# Designing a minibinder against a nuclear transport factor 2 family protein

A surface that mixes hydrocarbon side chains with charged groups poses a chemical problem: a binder has to cover the nonpolar parts without stripping water from polar groups that it cannot pair. This largely helical site, on a nuclear transport factor 2 family protein from a Flavobacteriales bacterium, set that problem for a 64-residue minibinder.

Target sequence: MRAPHYLLLAVIWGCEPPVDEPVTDEVEIAVKGVLDAQRYAWNSGDINGFMASYAKDVCFISPSGTTCGREEVKENYRRKYPDKARMGRLEFDVSEVLALDAQHAWCTGTWTLHRTDDTLTGGFTLLWGMEQGKWSILRDHTY

Starting binder: QESAEELAKASFETLSGRLAYVEYNGPEDGDVSKFAADVRRKLNKRIPLSIKQKKTLADLVGSL

The predicted pose of the binder on its target:
């Protein structure tokens, strides 16, 4: 009685083992790097540099309403923060960066703005998109 | 423009922020990109930047 040879055919099954969970650490590093560039720009009084990481068609969502378009959001920032004294010193505390897929990420955290006469704080939730090797903010919910 | 004393006193956090700004806003290839990669390697290893590197980094931020 010969041993069944179908064992050899079953070995050819092409299902590969699961790969390691690679994307979240790389995405977290990239997103935090962009936030570092934003913080530096803000703390230098550079709203243009701060806005560089917003997508052209971003929507900014806050208790005062929703504004869409990078230029429109920039105009709101310039009106609310017309000089370095009003811009203050910005800090971020990132709570989570979650890779949603290869090109999208979710980021939550808190922001603190230190000024001579006060300190402001709030939260943010950011939807990120990656395009041509560059991460940009697609949706910004700031509260 | 920063003086040599201001450049020498720049904190790790300040230098890291300047580098992040150049990495995001600078060109993807060429001499600036190569400079940024070298500075990134040094900052990741906590190797001090030279005063020339600190000046070049600050100048790049100002030009971008």

All structures and binding outcomes here were computed, not measured. Each variant was made from the best design so far, called the template, and compared with it.

## 1. F12L+Y24F

For F12L+Y24F, the predicted binding verdict was strongly favorable. Both mutations lay in binder helix 2. Leu12 reached the target's Ile29, whereas Phe12 had lacked a steady partner. Phe24 kept the tyrosine's contacts with target Val34, Ala52, Ser53 and Lys134, but lost its hydrogen bonds to Lys134 and the Trp135 backbone.

The binder shifted: its Ala20 moved from target Asp36 and Ala37 to Val34, its Glu13 met Lys32, and its Ser16 hydrogen-bonded to the Ile29 backbone. Removing the hydroxyl may have freed the helix to settle better. This variant became the template.

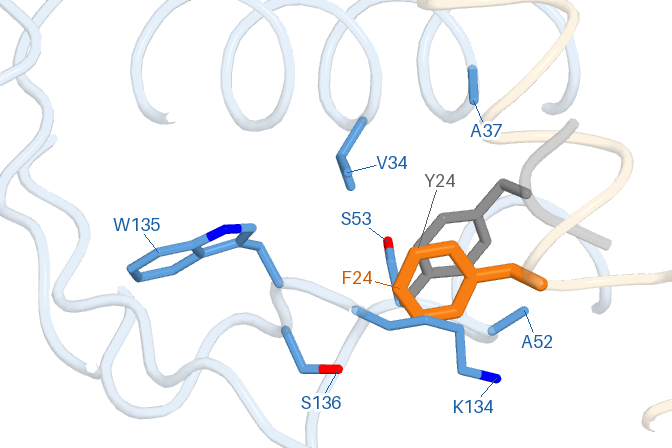
Y24F, with the old side chain in gray, the new one in orange, and target residues including Val34, Ala52, Lys134 and Trp135 in blue. In every panel, a dashed line is a polar contact in that particular model; only those that persist from model to model count as bonds in the text.

## 2. F24Y

What F24Y did to predicted binding, relative to the template, was reduce it sharply. Tyr24 regained its hydrogen bonds to target Lys134 and Trp135, but the binder shifted again, and its Leu12 and Ser16 lost hold of target Ile29. This reversal isolated position 24: with Leu12 present, phenylalanine was much preferred, even though tyrosine offered hydrogen bonds.

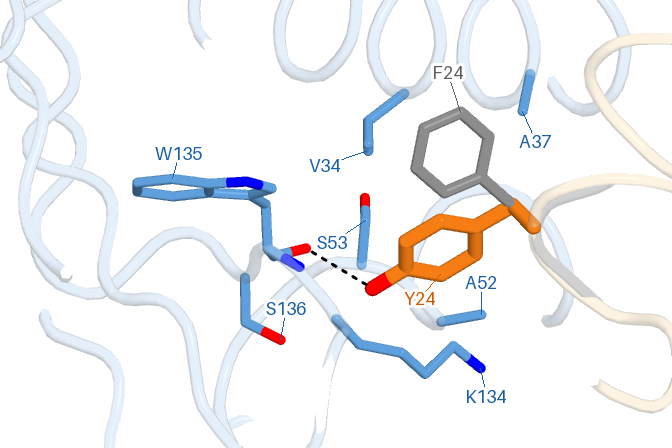
F24Y near target Val34, Lys134 and Trp135, with the old binder laid onto the new pose.

## 3. T14P+Y21L

The bottom line on T14P+Y21L was much poorer predicted binding. In the template, Thr14 had grazed target Asp36, while Tyr21 lay against target Ala37, Tyr40 and Ala41 and hydrogen-bonded to Asp46. The variant could not be placed reliably. Proline tends to disrupt helices, and leucine lacks tyrosine's ring and hydroxyl, so either mutation could have been responsible.

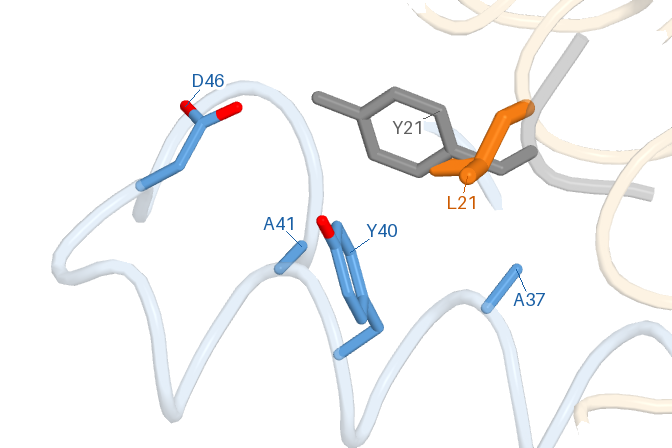
Y21L beside target Ala37, Tyr40, Ala41 and Asp46.

## 4. F24Q

The takeaway for F24Q was that predicted binding deteriorated severely. The binder's Phe24 had rested against target Val34, Ala52, Ser53 and Lys134, and with glutamine no dependable complex emerged. A flexible polar amide was probably a poor substitute for a flat nonpolar ring on this patch.

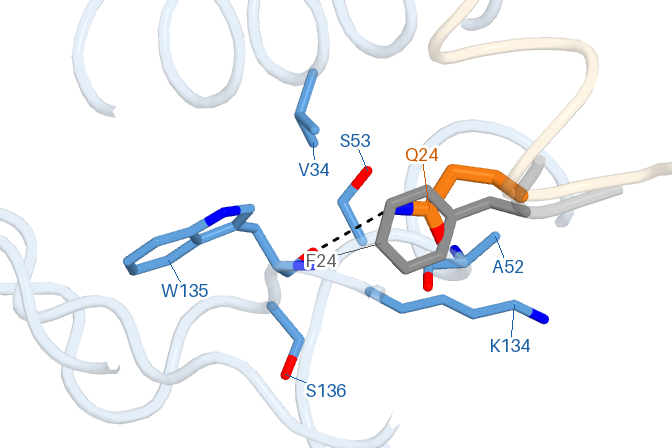
F24Q among target Val34, Ala52, Ser53 and Lys134.

## 5. S16A

For S16A, the predicted binding verdict was favorable. This helix 2 position gave up its hydrogen bond to the target's Ile29 backbone, and alanine only brushed Ile29 and Gly33. Binder Ala20 gained contact with Gly33, while binder Glu13 left target Lys32 and binder Tyr21 lost its hydrogen bond to Asp46.

Alanine's small size and preference for helices may have let the two surfaces nest better, outweighing those losses. S16A was carried forward in the template.

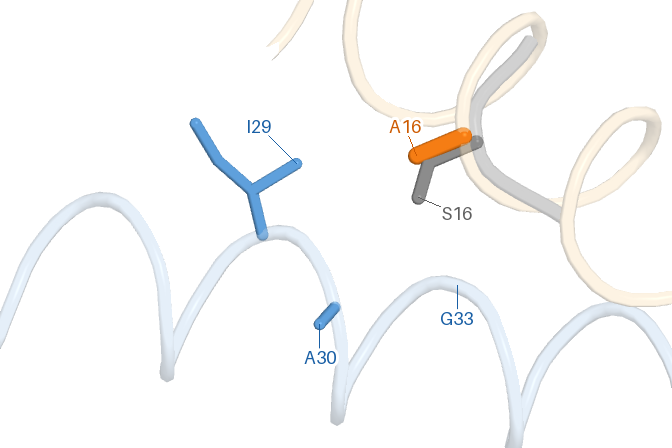
S16A facing target Ile29, Ala30 and Gly33.

## 6. A16H

Relative to the new template, A16H greatly reduced predicted binding. Binder Ala16 had lightly touched target Ile29 and Gly33, but the histidine variant found no convincing placement. An imidazole ring probably needed more room than the gap between the helices offered.

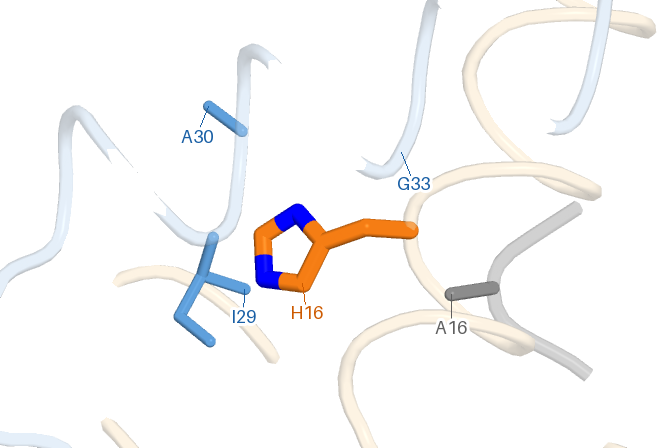
A16H opposite target Ile29, Ala30 and Gly33.

## 7. A16T

The bottom line on A16T was far weaker predicted binding. Alanine's light contact with target Ile29 and Gly33 again gave way to an uncertain complex. Threonine is only a methyl group larger than the serine tolerated earlier, but it branches next to the backbone, which suggested a tight steric limit. The template kept Ala16.

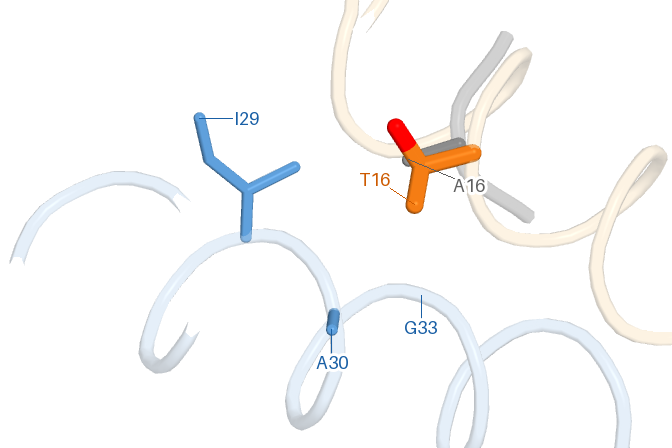
A16T next to target Ile29, Ala30 and Gly33.

## 8. E23W

The takeaway for E23W was a steep fall in predicted binding. Glu23, in binder helix 2, had only skimmed target Lys134. Tryptophan made fuller contact with that lysine, while binder Ala20 lost its contact with target Gly33. The added surface may not have repaid that loss and the removal of a negative charge near the lysine.

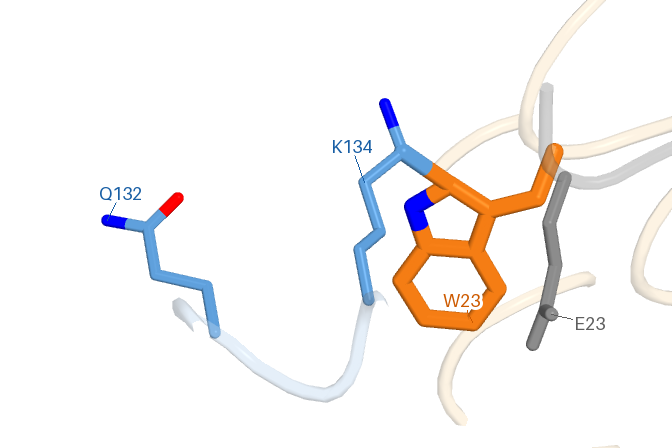
E23W near target Gln132 and Lys134.

## 9. R46L

For R46L, the predicted binding verdict was strongly unfavorable. Arg46, in a binder loop, had formed a salt bridge with target Asp25, and the leucine variant had no well-defined position on the target. Leucine is shorter and uncharged, so the mutation plausibly removed an electrostatic anchor.

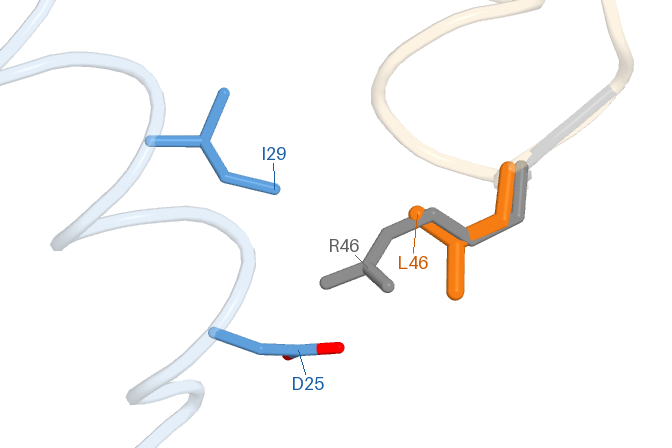
R46L near target Asp25 and Ile29, with the variant laid onto the earlier design's pose.

## 10. G17L

What G17L did to modelled binding was weaken it greatly. Gly17, in binder helix 2, had made glancing contact with target Gly33, Asp36 and Ala37. With leucine, the binder could not be docked with confidence. The sparse contact at glycine probably marked a close approach of the helices, with no cavity to fill.

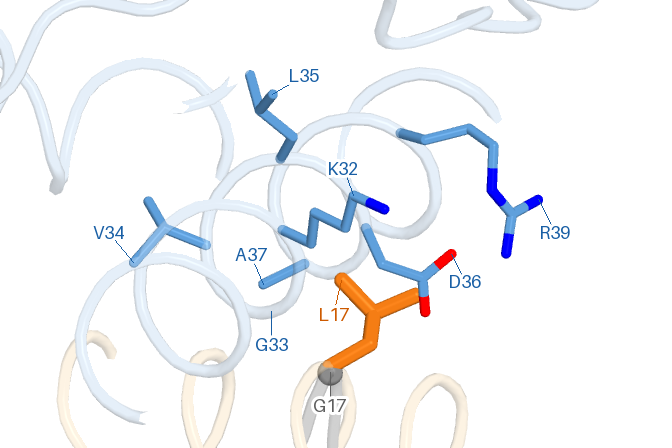
G17L near target Gly33, Asp36 and Ala37, with the variant superimposed on the earlier design's pose.

## 11. Y21D+N44W

The bottom line on Y21D+N44W was much poorer computed binding. Binder Tyr21 had leaned on target Ala37 and Tyr40, and Asn44, in binder helix 3, on target Glu26. No reliable arrangement was found for the variant. Aspartate replaced a ring with a negative charge near an acidic surface, and tryptophan added considerable bulk, but their effects could not be separated.

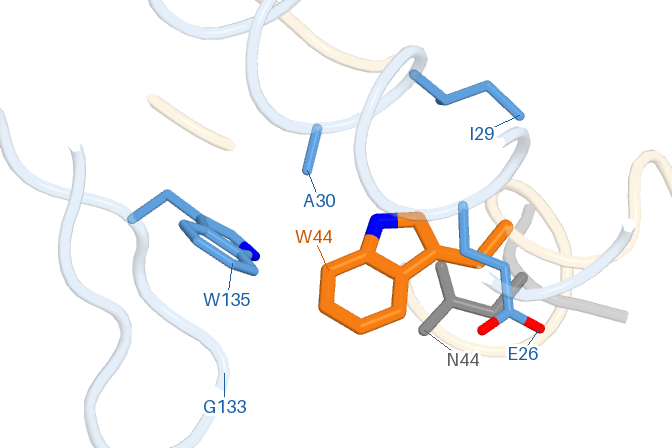
N44W with target Glu26, Ile29, Ala30 and Trp135.

## 12. R46F

The takeaway for R46F was that predicted binding declined. Phenylalanine still lay against target Asp25 but could not replace arginine's salt bridge. The setback was smaller than with leucine, perhaps because the broad ring preserved some contact. Both variants pointed to the value of a positive charge, and Arg46 stayed.

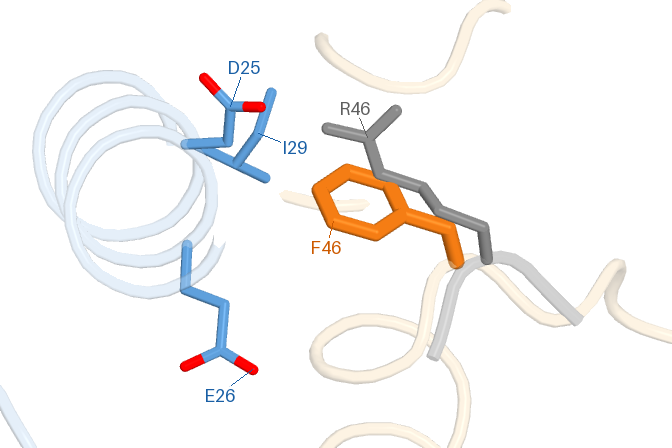
R46F beside target Asp25, Glu26 and Ile29.

## 13. Y21L+R40I

For Y21L+R40I, the predicted binding verdict was heavily unfavorable. Binder Tyr21 had contacted target Ala37 and Tyr40, while Arg40, in binder helix 3, just reached target Ile29 and Ala30. The variant's placement was uncertain. Every replacement of Tyr21 had now fared badly, hinting that its ring mattered, though each came with a second mutation.

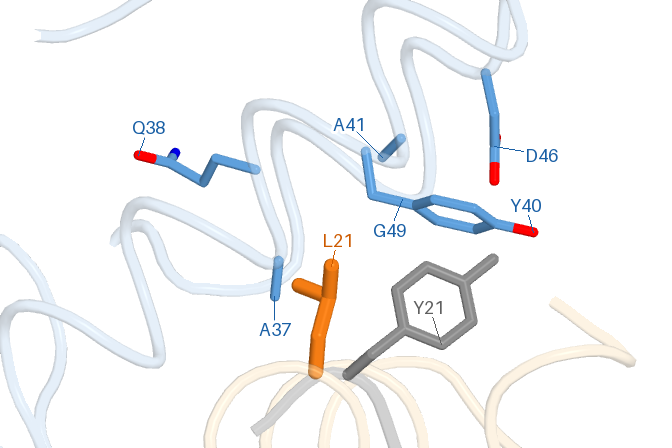
Y21L near target Ala37, Tyr40 and Asp46, with the variant laid onto the earlier design's pose.

## 14. A20W

Relative to the template, A20W cut predicted binding sharply. Ala20, in binder helix 2, had sat against target Gly33 and Val34. Tryptophan reached Val34, Ala37, Ala52 and Ser53 and hydrogen-bonded to the Trp135 backbone. However, the binder shifted, pulling its Tyr21 off target Ala37 and Tyr40 and its Phe24 off Val34. The indole apparently gained its contacts at the expense of the existing rings.

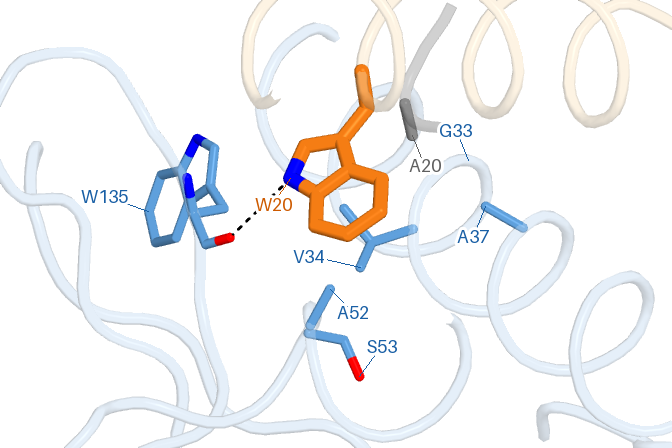
A20W among target Val34, Ala37, Ala52, Ser53 and Trp135.

## 15. F24R

The bottom line on F24R was far poorer predicted binding. Without the ring against target Val34, Ala52, Ser53 and Lys134, no trustworthy complex emerged. Arginine probably paid heavily for bringing a positive charge to a partly nonpolar patch beside a lysine. As with tyrosine and glutamine, the more polar residue fared worse.

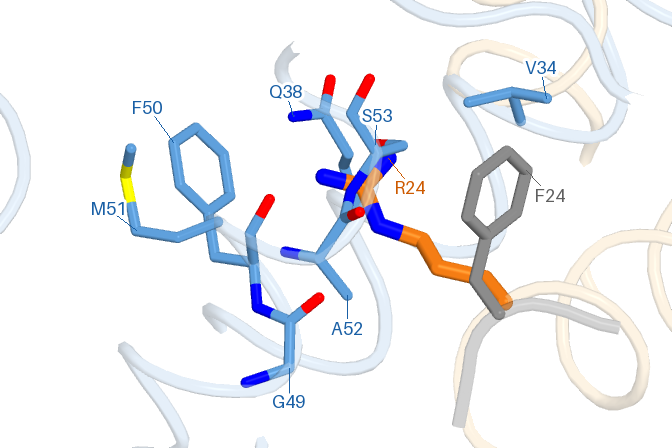
F24R near target Val34, Ala52 and Ser53, with the variant superimposed on the earlier design's pose.

## 16. N44L

The takeaway for N44L was that predicted binding improved. Leucine kept asparagine's contact with target Glu26 and also reached Ile29, plausibly extending the nonpolar cover that binder Leu12 gave that residue.

Elsewhere the changes were mixed. Binder Arg18 gained a salt bridge with target Asp36 but approached the like-charged Arg39, and binder Glu13 came near Asp36. Binder Ala20 and Tyr21 lost contact with target Gly33 and Ala37, respectively. N44L was kept.

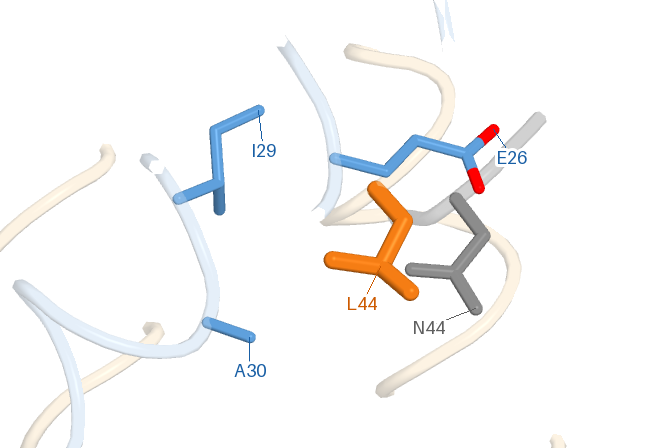
N44L beside target Glu26, Ile29 and Ala30.

## The best design

The best design carried F12L+S16A+Y24F+N44L. Its interface was modelled with confidence, and its predicted binding was far better than that of the starting binder.

Final binder: QESAEELAKASLETLAGRLAYVEFNGPEDGDVSKFAADVRRKLLKRIPLSIKQKKTLADLVGSL

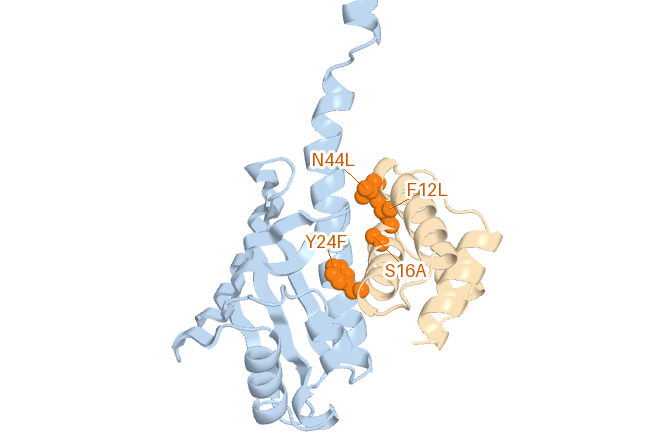
The whole final complex, with the target in pale blue, the binder in pale orange and the side chains that differ from the start as orange spheres.

## What this target wanted from a binder

The predictions favored an interface carried by binder helix 2, with phenylalanine at position 24 against target Val34, Ala52, Ser53 and Lys134, and with small residues (Ala16, Gly17 and Ala20) where the helix passed target Gly33. Binder Tyr21 contacted target Tyr40 and Ala41 and hydrogen-bonded to Asp46 in the final model, although it was never tested alone. Binder Arg18 and Val61 also lay against Tyr40.

Around target Ile29, the predictions favored leucine at binder position 44, alongside Leu12, whose own contribution was not isolated. The neighboring acids were met by positive charges: binder Arg46 paired with target Asp25, and the untested Lys45 with Glu26.

The predictions argued against bulk at binder positions 16, 17 and 20, tryptophan at 23, polar side chains at 24 and loss of the charge at 46. A new hydrogen bond or a larger contact was a poor trade when it displaced the rest of the helix.